Substitutions in a minibinder against a receptor binding protein

The starting design is a 94-residue minibinder built from helices and strands. It has no reliably predicted position on its target, a receptor binding protein. All structures here are computed, and each change in binding reflects a model's judgment of the interface, not a measurement.

Target: MRKNGWAFLELSWKSSASGSWESGNIGTIPVGYRPARNLRFQPIVQNAINHKWVKVDADGTLSYSNAGGAQDNSAFALYASWPLP

Starting binder: SNLSALLSEEEMVAAEREAFRKAGVDVSKFELQASITEDEQGGEGIIPLVAVEFDIVPLGDVSDKELERAAEAAAEFAENSPLLRRLRERFAAQ

Backbone model:
């Protein structure tokens, strides 16, 4: 049996980290849904001057990071997809 | 989730069959399966996660060359299919 596929993530999250360059954990992506390499996505952030990333790592870690500049604990949303190895 | 409302396993198998035919793969020698699975993330929240997977299963003895050809066609379909591209774009637009 040979498998090919895509994973799709629908995320809505509220930041608990409010400072520049701070990060937070969101959860763990199950085996079988993980990407082949660490990925970075840009979410839609409710406070538009907050720039954040969502990180989807090959080891299953799902987390976010604040960028520099003005930050608060703004909510954010992401629709992401990636190929399955 | 919204993705499961947009997808049909039957339509995905039909698209893969057509991709196989265009690649010269004898579709009668393989069972083509598509699955849509939904899961929830581990941790302190419920975060919807959907996987779309395509499986090929030989229905009898096939040559190594035939199996390799089918595997290549399946990988090409999964990576480059206009159907999957349209689904990814519609998902991102929500």

Each mutant is made from, and compared with, the incumbent, meaning the best design so far. Substitutions are always in the binder.

Is the binder worse than the incumbent after Thr37Met? Prediction: yes, it binds worse. A small polar side chain in the first strand becomes long and hydrophobic, but neither version has a dependable pose to explain the loss.

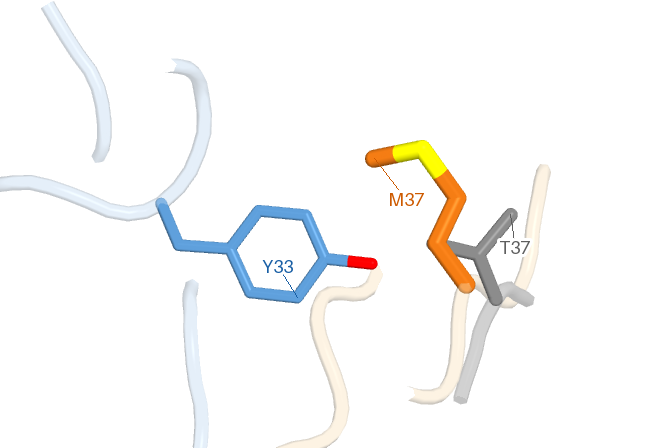
Thr37Met beside target Tyr33, with the old side chain in gray, the new one in orange and target residues in blue. Dashes in these pictures mark polar contacts in a single prediction; only those that persist from model to model count as bonds in the text.

Does binding survive Asn2Asp, Thr37Trp, Leu49Gln and Ile56Gln intact? Prediction: no, it weakens. The first helix gains a charge, the first strand a bulky ring, and the second strand two polar side chains in place of hydrophobic ones. Placement stays uncertain, and no single substitution can be blamed.

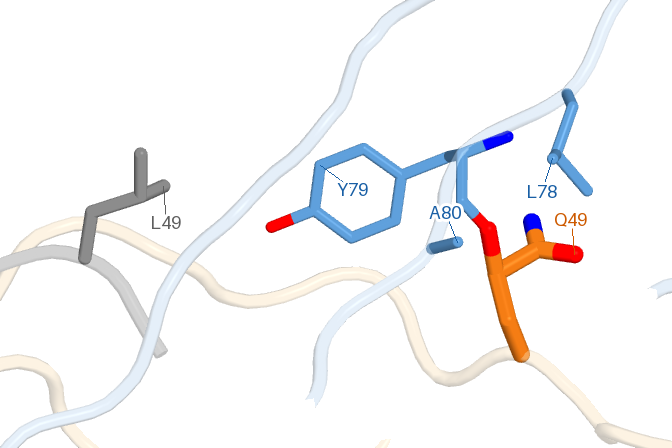
Leu49Gln near target Leu78, Tyr79 and Ala80, with the old binder overlaid on the new pose.

What does Ala71Arg do to affinity? Prediction: nothing discernible. The alanine, in the third helix, has no trustworthy contacts to compare, and the long, positive arginine finds no consistent partner on the target.

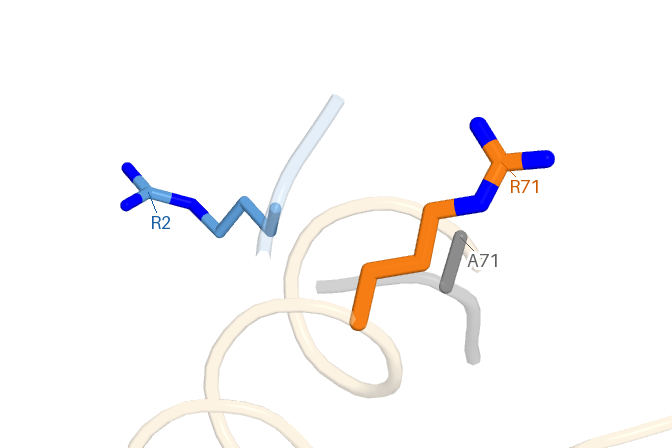
Ala71Arg and target Arg2.

Could you say whether Ala78Phe is likely to hurt the interaction? Prediction: yes, it likely does. An aromatic ring replaces a methyl group in the third helix. With both poses unresolved, the cause is unclear.

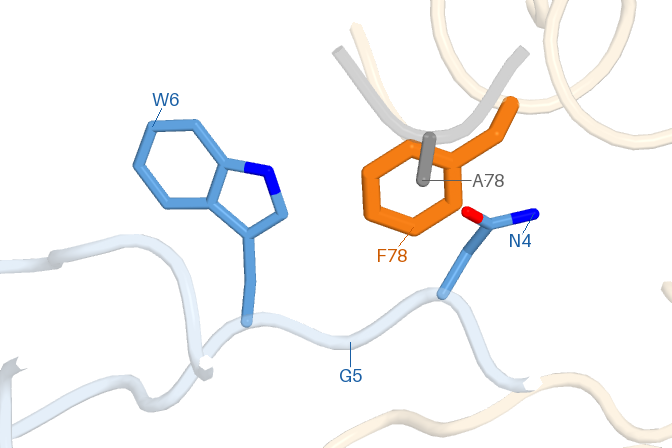
Ala78Phe with target Asn4, Gly5 and Trp6.

Should Thr37Asn, Asp39Asn, Ala75Pro and Phe91Trp together be considered a gain of binding? Prediction: no, the mutant loses binding. It carries two new amides in the first strand and a larger ring in the fourth helix. The proline could disrupt the third helix, but the substitutions come together and the pose remains unsettled.

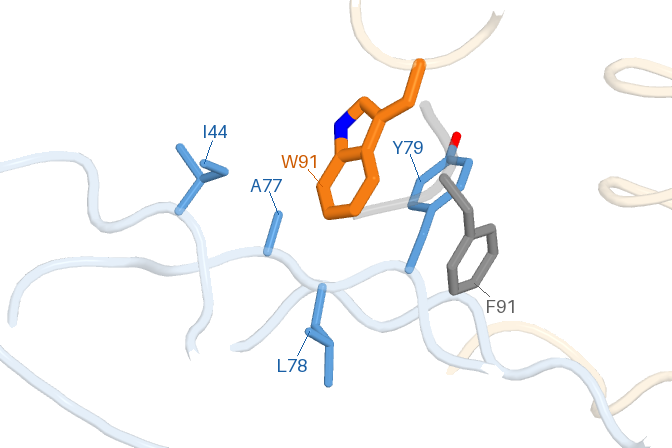
Phe91Trp near target Ile44, Ala77, Leu78 and Tyr79, with the old binder overlaid on the new pose.

Does Leu3Ala damage binding? Prediction: it doesn't; binding is stable. Trimming this first-helix side chain leaves the binder without a definite placement, and the starting design remains the incumbent.

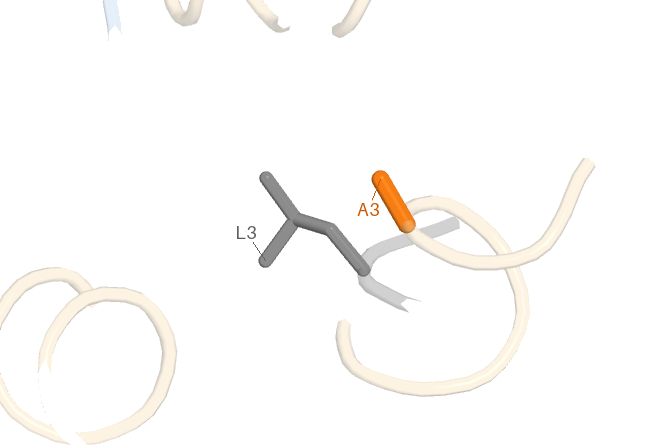
Leu3Ala, with the old binder overlaid on the new pose and no target residue close enough to draw.

Does Pro48Lys make this a worse binder than the incumbent? Prediction: no, it binds far better. Where there was no credible pose, Lys48 in the second strand now forms a backbone hydrogen bond with target Glu10 and rests against that residue. Proline lacks an amide hydrogen and fits poorly in a sheet, so removing it plausibly helps this strand pair with the target's. Lysine's charge may also suit the glutamate. This mutant becomes the incumbent.

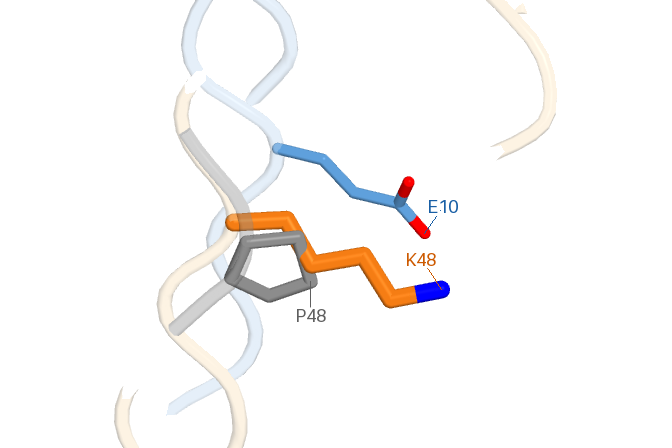
Pro48Lys and target Glu10.

Does binding come through Asp39Tyr intact? Prediction: yes, essentially unchanged. Asp39 lies against target Tyr33, and the tyrosine ring also reaches Pro30 in the same loop. Meanwhile binder Gln41 loses its hydrogen bond to the backbone of target Thr28, which may offset the gain. The incumbent stays.

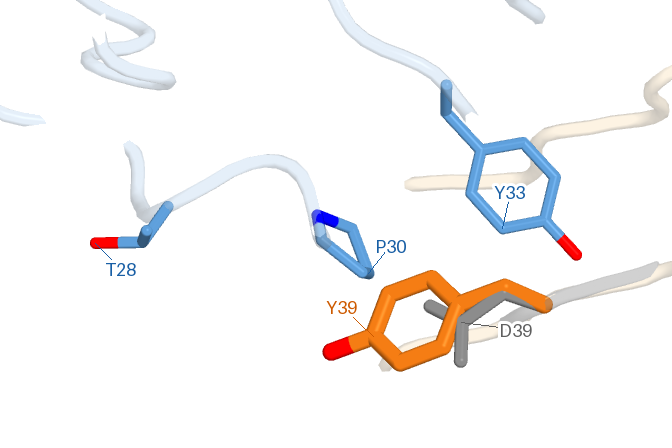
Asp39Tyr with target Thr28, Pro30 and Tyr33.

How does Leu3Ile affect affinity? Prediction: affinity increases. Leu3 presses against target Phe8, whereas the equally hydrophobic isoleucine only grazes it, so the contacts do not account for the gain. Ile3 is carried forward.

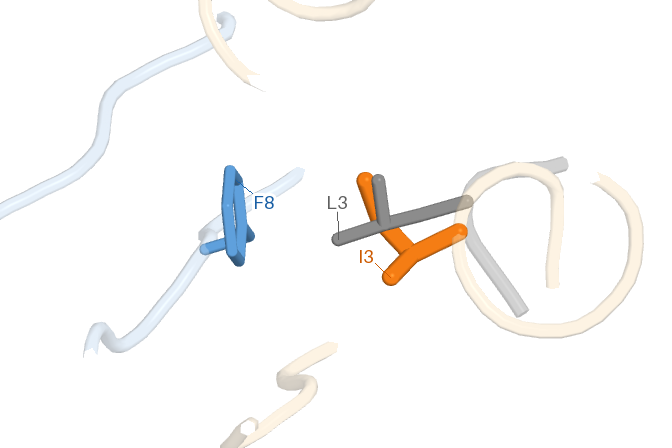
Leu3Ile and target Phe8.

Would you expect Asp55Gln to hurt the interaction? Prediction: no, it probably stays the same. Asp55, in the second strand, contacts target Lys3, and the longer, neutral glutamine adds Met1. A negative charge appears unnecessary here, and the substitution is not kept.

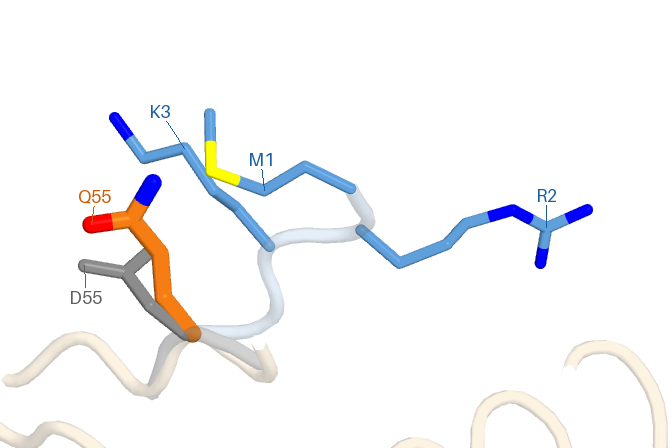
Asp55Gln with target Met1, Arg2 and Lys3.

Do Asp39Arg, Lys48Pro, Ile56Glu and Ala71Leu make a gain-of-binding mutant? Prediction: no, binding falls sharply. Position 39 still meets target Tyr33, position 48 keeps its backbone bond to Glu10, and positions 56 and 71 make only glancing contact. However, binder Ile46 loses its backbone bond to target Ser12, Glu38 its bond to Tyr33, and Glu44 its contact with Trp13, although binder Ile47 and Leu49 gain some packing. The returning proline may loosen the strand pairing, consistent with the earlier result at 48, but this mutant does not isolate it.

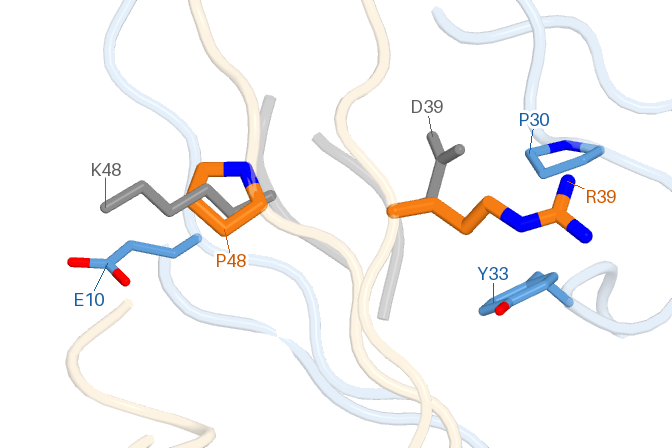
Lys48Pro and Asp39Arg with target Glu10, Pro30 and Tyr33.

Is Phe91Asn damaging to binding? Prediction: it is; binding suffers. From the fourth helix, Phe91 covers target Phe8, Leu9, Glu10, Tyr79 and Ala80. Asparagine retains packing with Phe8 and Tyr79 and hydrogen bonds to the Ala80 backbone, which apparently cannot replace the broad ring.

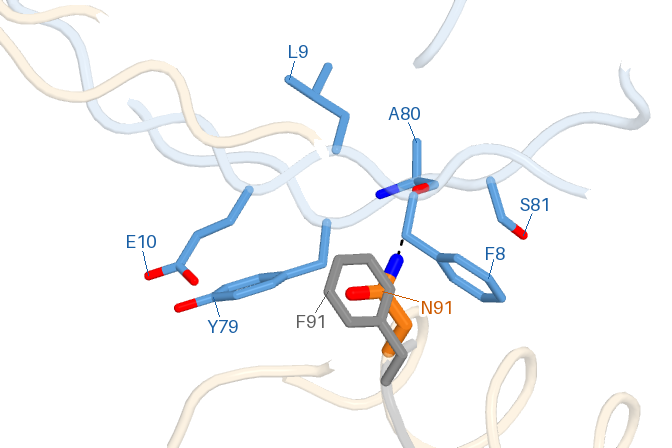
Phe91Asn with target Phe8, Leu9, Glu10, Tyr79, Ala80 and Ser81.

Is the binder worse than the incumbent after Phe91Leu? Prediction: yes, it binds worse. Leucine reaches target Phe8 and Tyr79 but gives up Leu9, Glu10 and Ala80. Hydrophobicity alone seems insufficient, suggesting that the ring's size and flat shape matter. Phe91 stays.

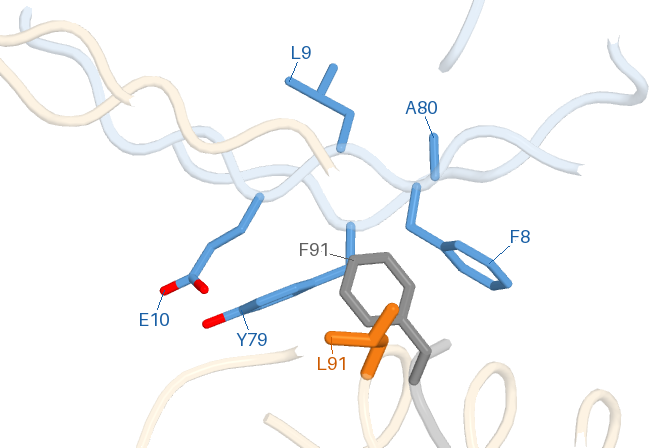
Phe91Leu with target Phe8, Leu9, Glu10, Tyr79 and Ala80.

Does binding survive Val50Ser intact? Prediction: yes, and it improves. Valine and the smaller, polar serine make the same backbone hydrogen bond from the second strand to target Phe8, leaving the gain unexplained. Ser50 joins the incumbent.

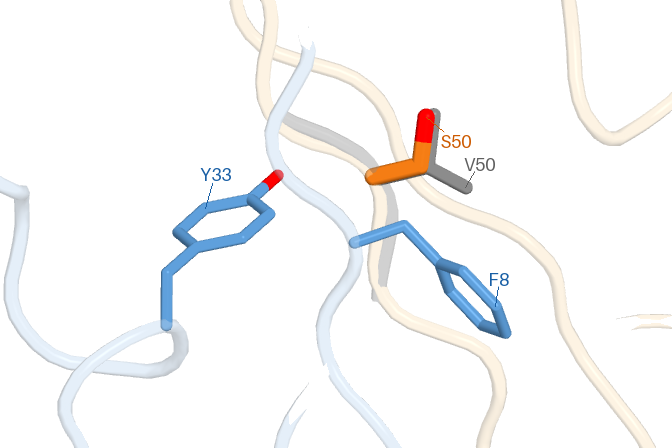
Val50Ser with target Phe8 and Tyr33.

What is the combined effect of Glu38Asp, Asp39Tyr, Glu79Leu and Leu84Met on affinity? Prediction: affinity increases. Position 38 still skims target Tyr33, while Tyr39 adds contact with Pro30. Binder Leu79 now brushes target Trp6, and flexible Met84 settles against that ring, which leucine scarcely reached. Elsewhere, binder Ile56 gains a backbone bond to target Arg2, Val57 meets Met1, Thr37 switches to bonding Tyr33 through its backbone, and Gln41 loses its bond to Thr28. Better hydrophobic cover of Trp6 may contribute, but no substitution can take sole credit, and Asp39Tyr alone was neutral earlier. All four are carried forward.

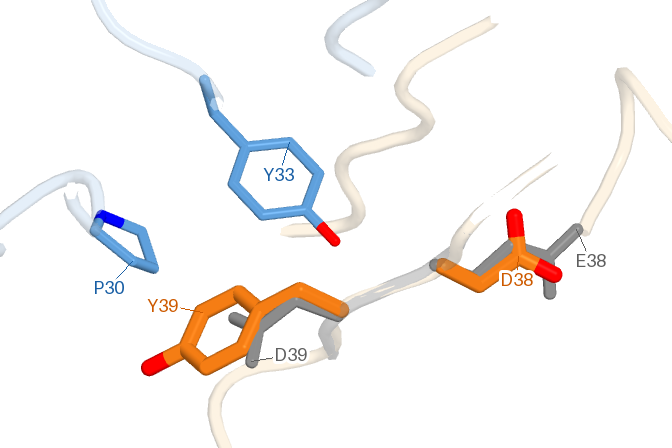
Asp39Tyr and Glu38Asp with target Pro30 and Tyr33.

Could you say whether Asp55Gln is likely to hurt the interaction in this incumbent? Prediction: no, it probably stays the same. Aspartate already contacts both target Met1 and Lys3 here, and glutamine simply does likewise. Asp55 remains.

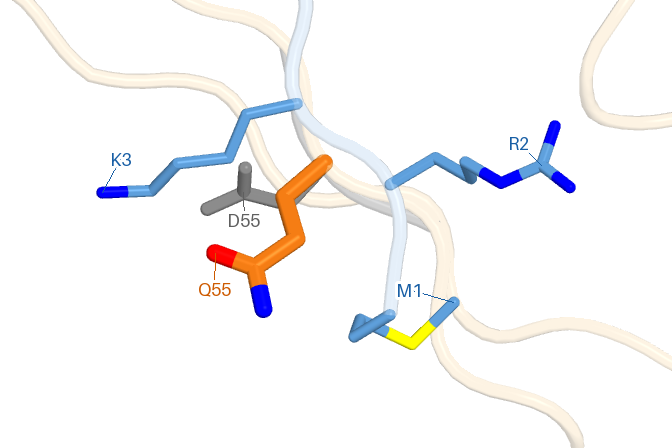
Asp55Gln with target Met1, Arg2 and Lys3.

Should Phe54Ile count as a gain of binding? Prediction: no, it loses binding. Isoleucine keeps the backbone pairing with target Asn4 and adds another hydrogen bond to it. Its neighbours fare worse: binder Glu53 parts from target Leu84, Asp55 from Lys3, and Ile56 loses its backbone bond to Arg2. The phenylalanine may help hold this end of the second strand in position.

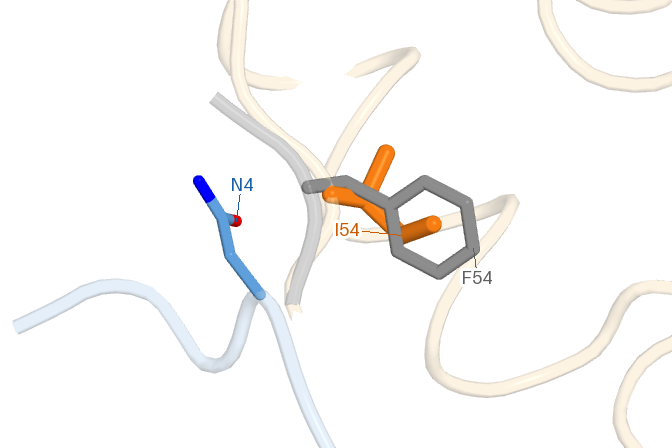
Phe54Ile and target Asn4.

Does Ser50Pro damage binding? Prediction: it does, severely. Proline retains a backbone bond to target Phe8 and adds packing there, but binder Ile46 loses contact with target Glu10, Glu53 loses target Leu84, and Thr37 changes how it bonds to Tyr33. Unlike valine or serine, proline cannot donate a backbone hydrogen bond, and its rigid ring probably distorts the paired strand.

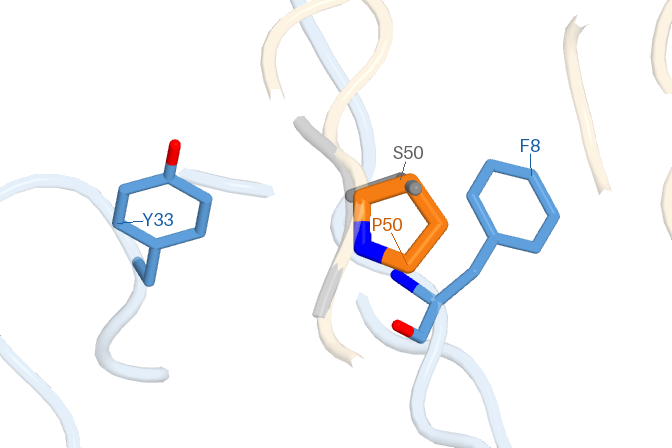
Ser50Pro with target Phe8 and Tyr33.

The best design overall carries Leu3Ile, Glu38Asp, Asp39Tyr, Pro48Lys, Val50Ser, Glu79Leu and Leu84Met. It is predicted to bind far better than the start, with a confidently modelled interface.

Final binder: SNISALLSEEEMVAAEREAFRKAGVDVSKFELQASITDYEQGGEGIIKLSAVEFDIVPLGDVSDKELERAAEAAAEFALNSPLMRRLRERFAAQ

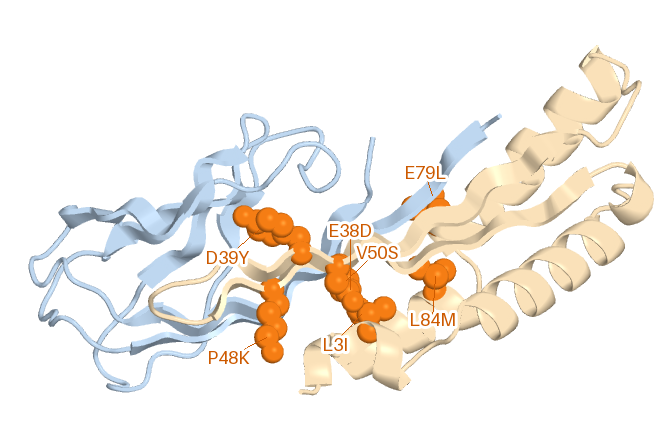
The whole final complex, with the target in pale blue, the binder in pale orange and side chains that differ from the start as orange spheres.

Against this target, the predictions favor an uninterrupted strand pairing. Binder residues 46, 48, 50, 52, 54 and 56 make backbone hydrogen bonds to target Ser12, Glu10, Phe8, Trp6, Asn4 and Arg2, respectively. Lysine suits 48, serine is preferred to valine at 50, and phenylalanine to isoleucine at 54. Position 55 accepts aspartate or glutamine.

Hydrophobic packing flanks that pairing in the model. Binder Ile47 meets target Trp13, Ile26 and Leu62, while Leu49 meets Leu9, Ile29, Tyr33 and Trp82, though neither was varied alone. The fourth helix covers target Trp6 and Phe8 using Met84, Leu87, Arg88 and Phe91, and isoleucine is preferred to leucine at binder position 3, also beside Phe8. Above all, the predictions favor avoiding proline at 48 and 50, and keeping the aromatic ring at 91 over a smaller polar or aliphatic side chain.